# Side-chain replacements in an antibody Fv modelled against an McjB domain-containing protein

The target was the microcin J25-processing protein McjB C-terminal domain-containing protein from Pseudomonadota.

Target sequence: MDINAIILKAKLGRTRKDAQVDTCSVFAAALYDFLIDRGIPTKMVTAVKQGLGAWAHSVVEVDGQYYDSLGEFSISIYRERARIHPSVNTDIAYVPDSRAECFEEEFIEMYNFYLRMLNKAAA

Starting Fv, numbered sequentially along each chain: VH: EVQLVESGGGLVQPGGSLRLSCAASGFTIRGKFMTWVRQAPGKGLEWVSYIQDLLNETYYADSVKGRFTISRDNSKNTLYLQMNSLRAEDTAVYYCAREKPRSSSSALGVWGQGTLVTVSS VL: DIQMTQSPSSLSASVGDRVTITCQASQDIFHYLNWYQQKPGKAPKLLIYDADNLQTGVPSRFSGSGSGTDFTFTISSLQPEDIATYYCQQTYSYPRTFGQGTKVEIK

Predicted complex (target, then binder):
């Protein structure tokens, strides 16, 4: 399965940008469920930067590779996309995340949309 | 609905203690970045304390450091602020807030309606 | 600590006017600045995050710009429901700090 190709094929429209910031964990939960349902061992993780310019970004890990709503993820790709200034410390940790955190009632409709578009892109 | 509801405010004498509670509903507080912000009557907003349990991290404003303790009980889905050695200048409405999860700005996207603490003899 | 200075402290404008509020940081905070609206007796509400990103559900008449030390918040056409106090907040470092607020009223 080409995970990156499926993500890029999914018709997320305007919500693709939202999944880089506000709904990154919701997209990660949908991608996690999509992959687990297909028998692919998957983990949810959050890239966390502490201290000055603190931030967090939720992604999916499969066999040492990371993915978000724009496909393959790395810290360097994220820094450019999220406009993280080059002078900000790059001391970033990946920490285990919880699938339950992405199942907030506020975001249930967005989760269902992401999952539907991923399923459709895989068909 | 996503909600935060503060409670535990009231009138207390200088040197006294209070514990504020922030009950979350519509989401789980486990793994969320949670903050207390206060506002003295007729004044602006003051950041008080922050907890991040992904890395077991807490921070306090200098004005409350050593006197206030932020904590959470995930089984009760509740954030706490233990306030000891209270002073008149701690009189304020206390808000709990959730950061936008995964935001690079740590912006406060969800707020409770606040609970009033009055420190007066 | 990073000090945030808002200007003006208060203003009066007519419905339909363009309103501009500035926020100055005591040091470079890059784009780590948020804007909040607070109506009397209510909790603050997030409007703008990361200097120029509109929060979901916020009307498009609200916008933000700037980076470094100088930031601008704009209401393109003031509405009666926009009567509030507006706060900037930096999140580059701890402690997080707010500006002193700008009270916006209708003439």
């Amino acid at each position: 399965m080409d995970i990156n190709a499926i993500i890029l094929k999914a018709k997320l429209g305007r919500t693709r940008k939202d999944a880089q910031v506000d709904t990154c964990s919701v997209f990660a939960a949908a991608l996690y469920d999509f992959l687990i349902d297909r028998g692919i061992p998957t983990k949810m993780v959050t890239a966390v930067k502490q201290g000055l310019g603190a931030w967090a970004h939720s992604v999916v890990e499969v066999d040492g590779q990371y993915y978000d709503s724009l496909g393959e993820f790395s810290i360097s790709i994220y820094r450019e996309r999220a406009r993280i200034h080059p002078s900000v410390n790059t001391d970033i940790a990946y920490v285990p995340d919880s699938r339950a955190e992405c199942f907030e009632e506020e975001f249930i409709e967005m989760y269902n949309f992401y999952l539907r578009m991923l399923n459709k892109a895989a068909a | 609905e996503v909600q935060l509801v503060e409670s535990g405010g009231g009138l207390v004498q200088p040197g006294g203690s209070l514990r504020l509670s922030c009950a979350a509903s519509g989401f789980t507080i486990r793994g969320k970045f949670m903050t207390w912000v206060r506002q003295a009557p007729g004044k602006g907003l003051e950041w008080v304390s922050y907890i991040q349990d992904l890395l077991n991290e807490t921070y306090y404003a200098d004005s409350v450091k050593g006197r206030f303790t932020i904590s959470r009980d995930n089984s009760k889905n509740t954030l706490y602020l233990q306030m000891n050695s209270l002073r008149a200048e701690d009189t304020a409405v206390y808000y709990c807030a959730r950061e936008k999860p995964r935001s690079s700005s740590s912006a406060l996207g969800v707020w409770g309606q606040g609970t009033l603490v009055t420190v007066s003899s | 600590d990073i000090q945030m200075t808002q200007s003006p402290s208060s203003l009066s404008a007519s419905v339909g006017d363009r309103v501009t509020i500035t926020c100055q940081a005591s040091q470079d905070i890059f784009h780590y600045l948020n804007w909040y609206q607070q109506k009397p007796g209510k909790a603050p509400k997030l409007l703008i995050y990361d200097a120029d990103n509109l929060q979901t559900g916020v009307p498009s008449r609200f916008s933000g710009s700037g980076s470094g030390t100088d930031f601008t918040f704009t209401i393109s056409s003031l509405q009666p429901e926009d009567i509030a106090t507006y706060y900037c907040q930096q999140t580059y470092s701890y402690p997080r700090t707010f500006g002193q607020g700008t009270k916006v009223e209708i003439k």

All structures and binding effects were computed rather than measured, and may be mistaken.

## Trial 1

In the variant with heavy-chain Gln52→Asn + Arg102→Gly + Ser104→Phe and light-chain Phe30→Tyr, predicted binding was stronger than in the starting design, and it became the baseline. In CDR-H3, Arg102 had rested against target His57, whereas Gly102 hydrogen-bonded through its backbone to target Ala56 and Tyr78. Ser104 had packed only against target Trp55; Phe104 also reached Lys49, Ile84, Val88 and Thr90. Heavy-chain position 52 remained marginal, and light-chain position 30 stayed against target His85. A flexible glycine and a broad aromatic ring plausibly seated the loop better, although no replacement was isolated.

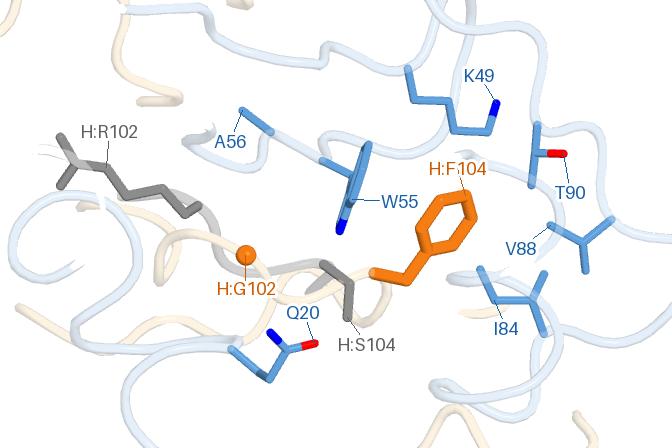
Heavy-chain Arg102→Gly + Ser104→Phe with target Trp55, Ala56, Ile84 and Val88; old side chains are gray, new ones orange and target residues blue. Only one of the repeated predictions is pictured each time, with dashes for its possible hydrogen bonds; the text goes by what most predictions agree on, which may be fewer bonds.

## Trial 2

Heavy-chain Ser103→Glu was judged a large loss for predicted binding and was discarded. The CDR-H3 serine had only grazed target Val21, Ala54, Trp55 and Ala56, and the variant could not be placed reliably on the target. These nonpolar neighbours may have offered neither room nor compensation for a carboxylate.

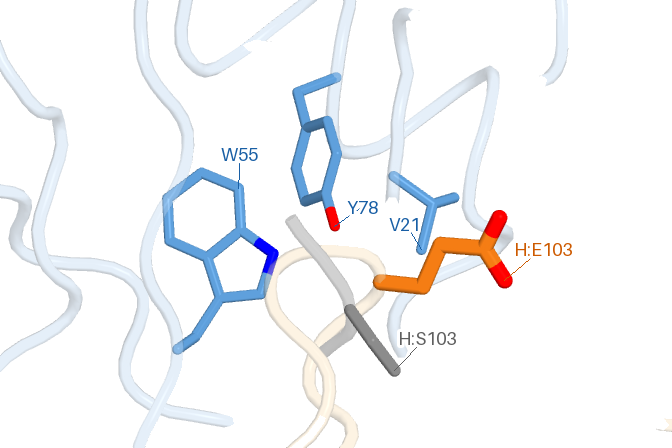
Heavy-chain Ser103→Glu with target Val21, Trp55 and Tyr78.

## Trial 3

In the model, heavy-chain Ile29→Phe + Pro101→Phe with light-chain Tyr94→Phe appeared to leave the Fv better at binding, and all three were carried forward. Pro101 had lain against target Asp22, while Phe101 packed against Cys24, Ala56 and His57. Heavy-chain position 29 made no persistent contact in either form. Light-chain Tyr94 had covered target Leu52 and Gly53, but Phe94 only brushed Leu52. Elsewhere, heavy-chain Thr28 gained a hydrogen bond to the backbone of target Glu101, and heavy-chain Phe104 exchanged target Lys49 and Thr90 for Tyr78. Wider packing in CDR-H3 was a plausible but unproven explanation.

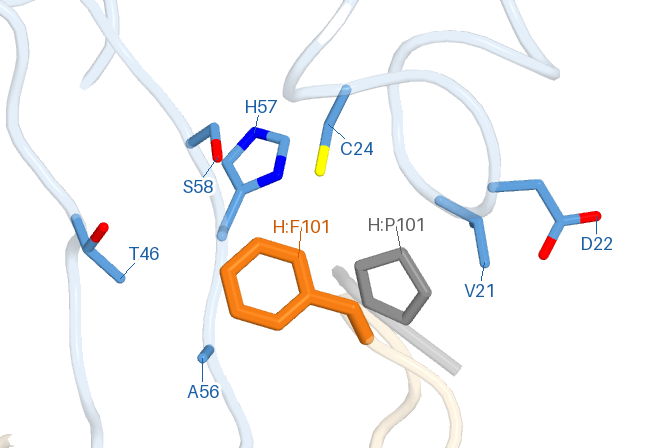
Heavy-chain Pro101→Phe with target Asp22, Cys24, Ala56 and His57.

## Trial 4

With light-chain Ser93→Trp, computed binding was about as strong as in the baseline, which was retained. The CDR-L3 serine had scarcely reached target Leu52; tryptophan packed against it, and light-chain His31 gained contact with target Ala82. Extra bulk against this loop leucine apparently added little.

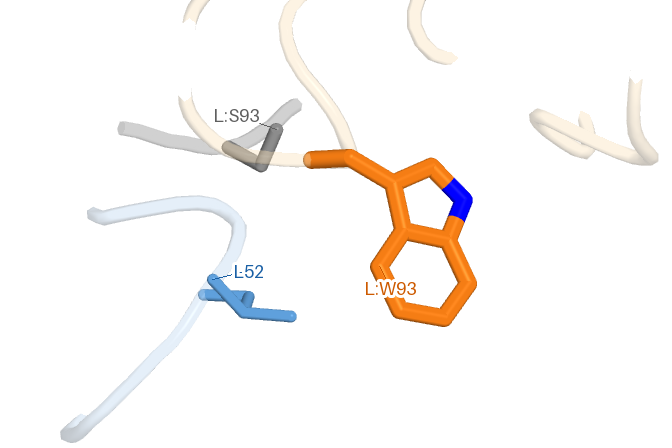
Light-chain Ser93→Trp with target Leu52.

## Trial 5

Light-chain Tyr92→Val was assessed as essentially neutral for predicted binding and was not adopted. Valine preserved the CDR-L3 tyrosine's packing against target Leu52 but not its main-chain hydrogen bond with Gly53. Heavy-chain Phe101 also lost contact with target His57. A smaller hydrophobic side chain thus seemed sufficient beside Leu52.

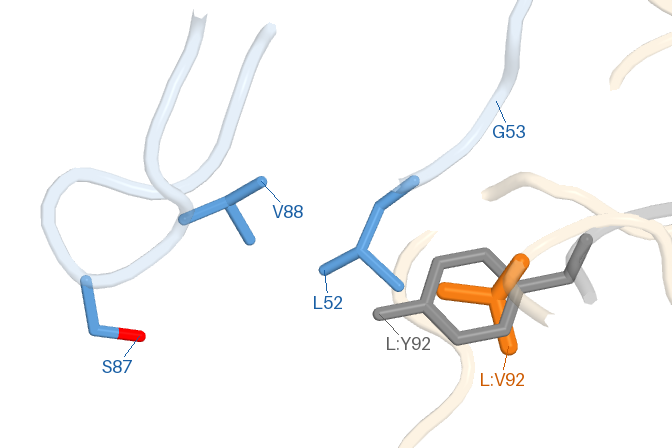
Light-chain Tyr92→Val with target Leu52, Gly53 and Val88.

## Trial 6

Heavy-chain Gly26→Arg + Leu55→Phe with light-chain Tyr32→His + Phe94→Met appeared to leave the modelled Fv worse at binding, so the baseline stood. In CDR-H2, Phe55 kept the leucine's contacts with target Val48 and Gln50 and added Val95, but neighbouring Leu54 lost Val48. Light-chain Tyr32 had packed against target Gly53, whereas His32 merely skimmed Ala82. Heavy-chain position 26 and light-chain position 94 remained peripheral. Heavy-chain Arg30 gained packing against target Glu101, while heavy-chain Ser106 lost its hydrogen bond to the target Ala54 backbone. The losses may have outweighed the gains, but no single replacement could be blamed.

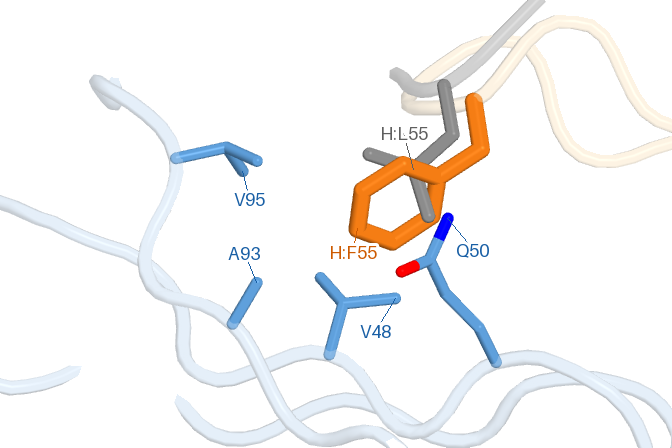
Heavy-chain Leu55→Phe with target Val48, Gln50, Ala93 and Val95.

## Trial 7

In the variant with heavy-chain Leu55→Arg + Lys100→Asn + Ser106→Gly and light-chain Tyr49→Thr, predicted binding was far weaker than in the baseline, and the set was rejected. No dependable complex emerged. In the baseline, Leu55 had packed against target Val48 and Gln50, Lys100 had formed a salt bridge with target Asp22, and Ser106 had hydrogen-bonded to the target Ala54 backbone. Framework Tyr49 had lightly touched target Val21. Removing a charge pair and a hydroxyl while placing arginine beside a valine could each have contributed.

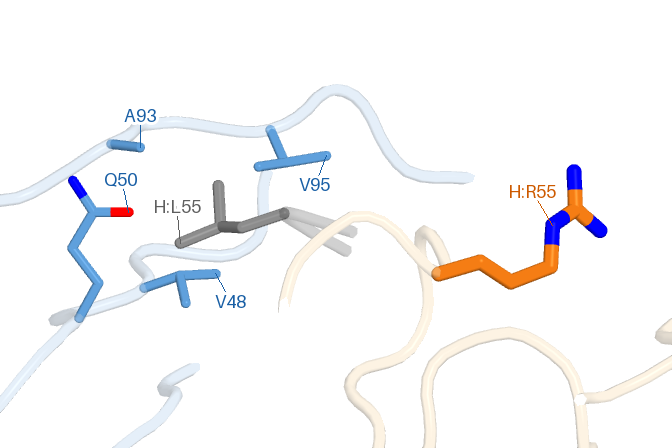
Heavy-chain Leu55→Arg, overlaid on the earlier design's pose, with target Val48, Gln50, Ala93 and Val95.

## Trial 8

Heavy-chain Phe101→Leu + Phe104→Leu + Ser106→Val with light-chain Tyr92→Asp amounted to a large predicted loss for binding and was not kept. The variant's position on the target was uncertain. Phe101 had covered target Cys24, Ala56 and His57, and Phe104 had covered Trp55, Tyr78 and Ala82; leucine may have been a poor substitute for these flat rings. Valine also lacked the hydroxyl suited to bonding with target Ala54, and aspartate put charge where tyrosine had met target Leu52. These effects could not be separated.

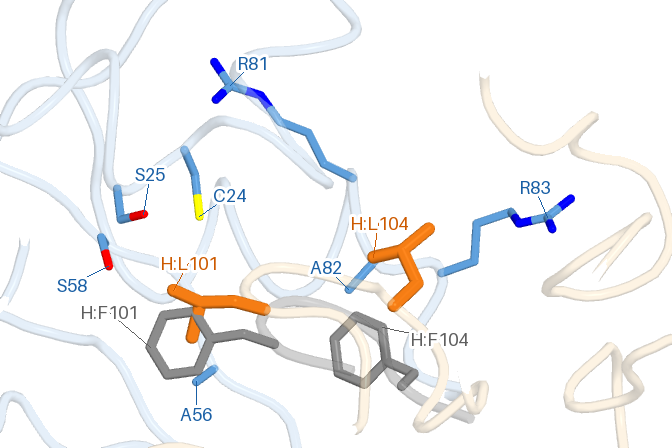
Heavy-chain Phe101→Leu + Phe104→Leu with target Cys24, Ala56, Arg81 and Ala82.

## Trial 9

In the model, heavy-chain Phe27→Thr + Asn52→Ser + Ser103→Ala with light-chain Thr56→Gly appeared to leave the Fv much worse at binding, and the baseline was unchanged. No reliable binding arrangement was found. The original residues had made only glancing contacts with the target: Phe27 with Glu104, Asn52 with Val48, Ser103 with Val21, Ala54 and Trp55, and Thr56 with Asp22. These contacts did not explain the result, and altered loop shapes were one possibility.

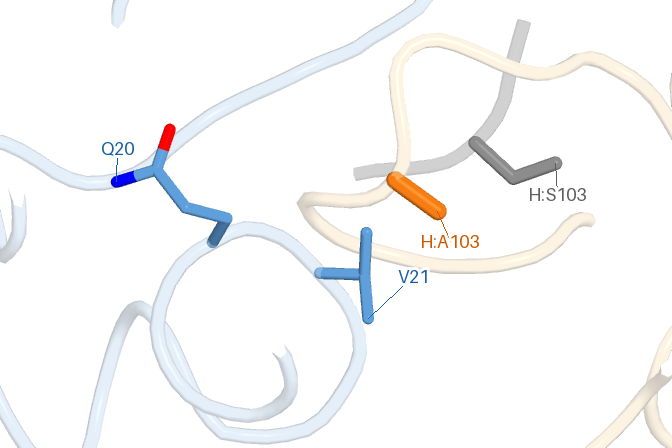
Heavy-chain Ser103→Ala with target Gln20 and Val21.

## Trial 10

With heavy-chain Glu99→Val, computed binding was stronger than in the baseline, and the replacement was adopted. Neither residue, at the base of CDR-H3, touched the target consistently, so contacts offered no explanation. Valine may have supported the loop better, or removing a negative charge may have helped near target Asp22.

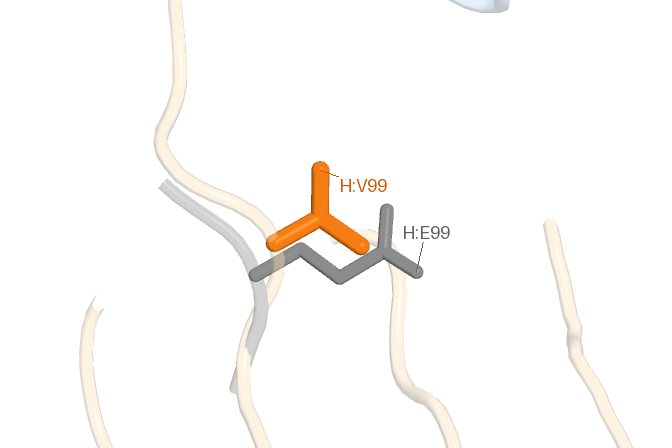
Heavy-chain Glu99→Val, with no target residue near enough to be drawn.

## Trial 11

Light-chain Tyr32→Phe was judged a gain for predicted binding and entered the baseline. The CDR-L1 ring still packed against target Gly53 and now also met Ile84. Losing the hydroxyl probably suited this nonpolar site, consistent with the poorer packing of the polar histidine in trial 6.

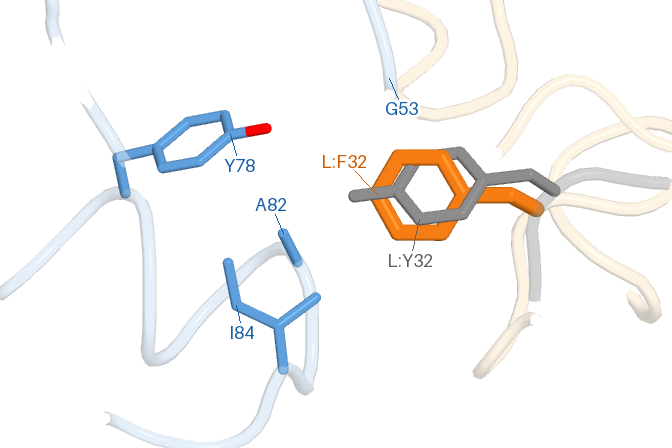
Light-chain Tyr32→Phe with target Gly53, Tyr78, Ala82 and Ile84.

## Trial 12

Heavy-chain Arg30→His appeared to leave the modelled Fv far worse at binding and was discarded. The CDR-H1 arginine had formed a salt bridge with target Glu101, whereas histidine made no lasting contact. Being shorter and mostly uncharged, it presumably could not maintain the pairing.

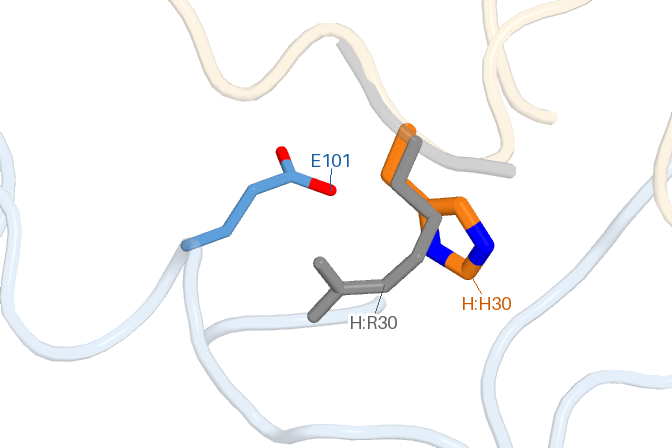
Heavy-chain Arg30→His with target Glu101.

## Trial 13

In the variant with heavy-chain Gly102→Arg + Phe104→Ser and light-chain Tyr30→Phe, predicted binding was much weaker than in the baseline, which was kept. Restoring these starting residues gave no trustworthy placement on the target. Gly102 had hydrogen-bonded through its backbone to target Trp55 and Ala56, Phe104 had packed against target Trp55, Tyr78, Arg81 and Ala82, and Tyr30 had met target Ile84 and Val88. The result supported these replacements from trial 1 as a group, without distinguishing among them.

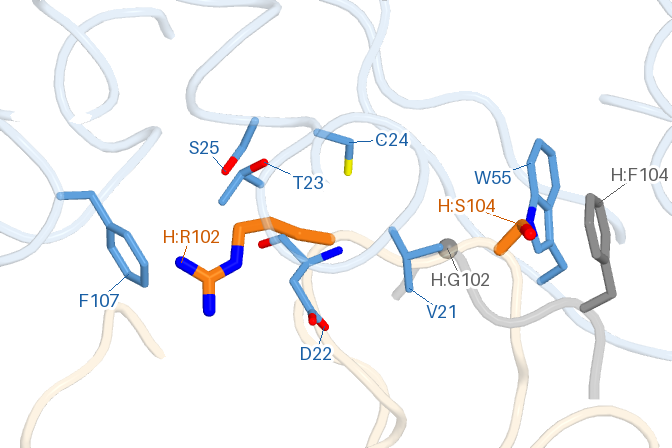
Heavy-chain Gly102→Arg + Phe104→Ser, overlaid on the earlier design's pose, with target Val21, Asp22, Cys24 and Trp55.

## Trial 14

Heavy-chain Phe104→Asp was assessed as a large loss for predicted binding and was rejected. Aspartate packed against and hydrogen-bonded to target Tyr78 but gave up the ring's contacts with Trp55, Arg81 and Ala82. Light-chain Tyr30, His31 and Phe32 lost target Ile84, Arg83 and Gly53, respectively. New contacts from heavy-chain Tyr50 to target Ala54 and from light-chain Arg96 to the target Leu52 backbone did not compensate. This isolated replacement suggested that the ring anchored the surrounding interface.

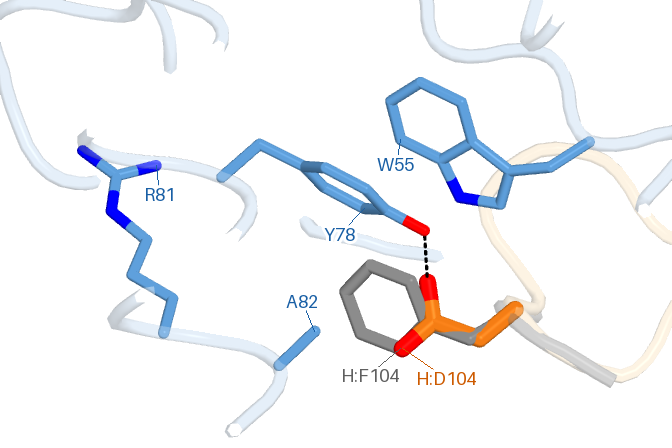
Heavy-chain Phe104→Asp with target Trp55, Tyr78, Arg81 and Ala82.

## Final design and target preferences

The best design came from trial 11, with a confidently modelled interface and far better predicted binding than the start. It carried heavy-chain Ile29→Phe + Gln52→Asn + Glu99→Val + Pro101→Phe + Arg102→Gly + Ser104→Phe and light-chain Phe30→Tyr + Tyr32→Phe + Tyr94→Phe.

Final Fv: VH: EVQLVESGGGLVQPGGSLRLSCAASGFTFRGKFMTWVRQAPGKGLEWVSYINDLLNETYYADSVKGRFTISRDNSKNTLYLQMNSLRAEDTAVYYCARVKFGSFSSALGVWGQGTLVTVSS VL: DIQMTQSPSSLSASVGDRVTITCQASQDIYHFLNWYQQKPGKAPKLLIYDADNLQTGVPSRFSGSGSGTDFTFTISSLQPEDIATYYCQQTYSFPRTFGQGTKVEIK

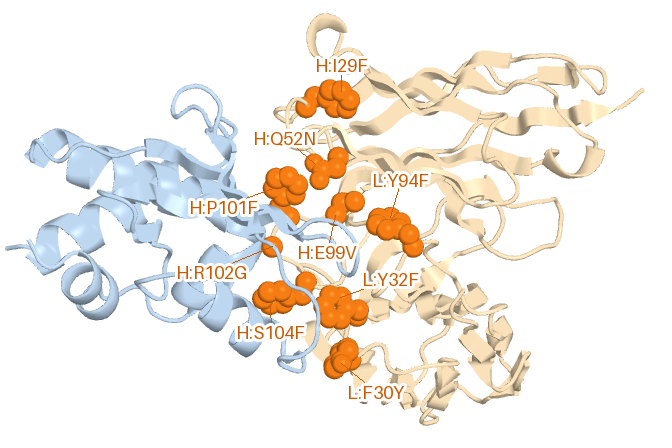
The final complex, with the target pale blue, the Fv pale orange and side chains differing from the start as orange spheres.

The predictions favored an aromatic CDR-H3 lying against the target strand at Trp55 and Ala56. Single replacements supported heavy-chain Phe104 between target Trp55 and the Tyr78–Ala82 helix, heavy-chain Arg30 opposite target Glu101, and light-chain Phe32 against target Gly53 and Ile84. They also supported valine over glutamate at heavy-chain position 99, away from direct contact.

Heavy-chain Phe101 against target Thr46 and Ala56, backbone-bonding Gly102, Lys100 paired with target Asp22, Ser106 bonded to target Ala54, and Leu55 against target Val48 were supported only by combined replacements. Light-chain positions 92 and 93, beside target Leu52, tolerated the size changes tried without benefit. The predictions argued against acidic side chains at heavy-chain positions 103 and 104, and against giving up the long, positively charged side chain at heavy-chain position 30.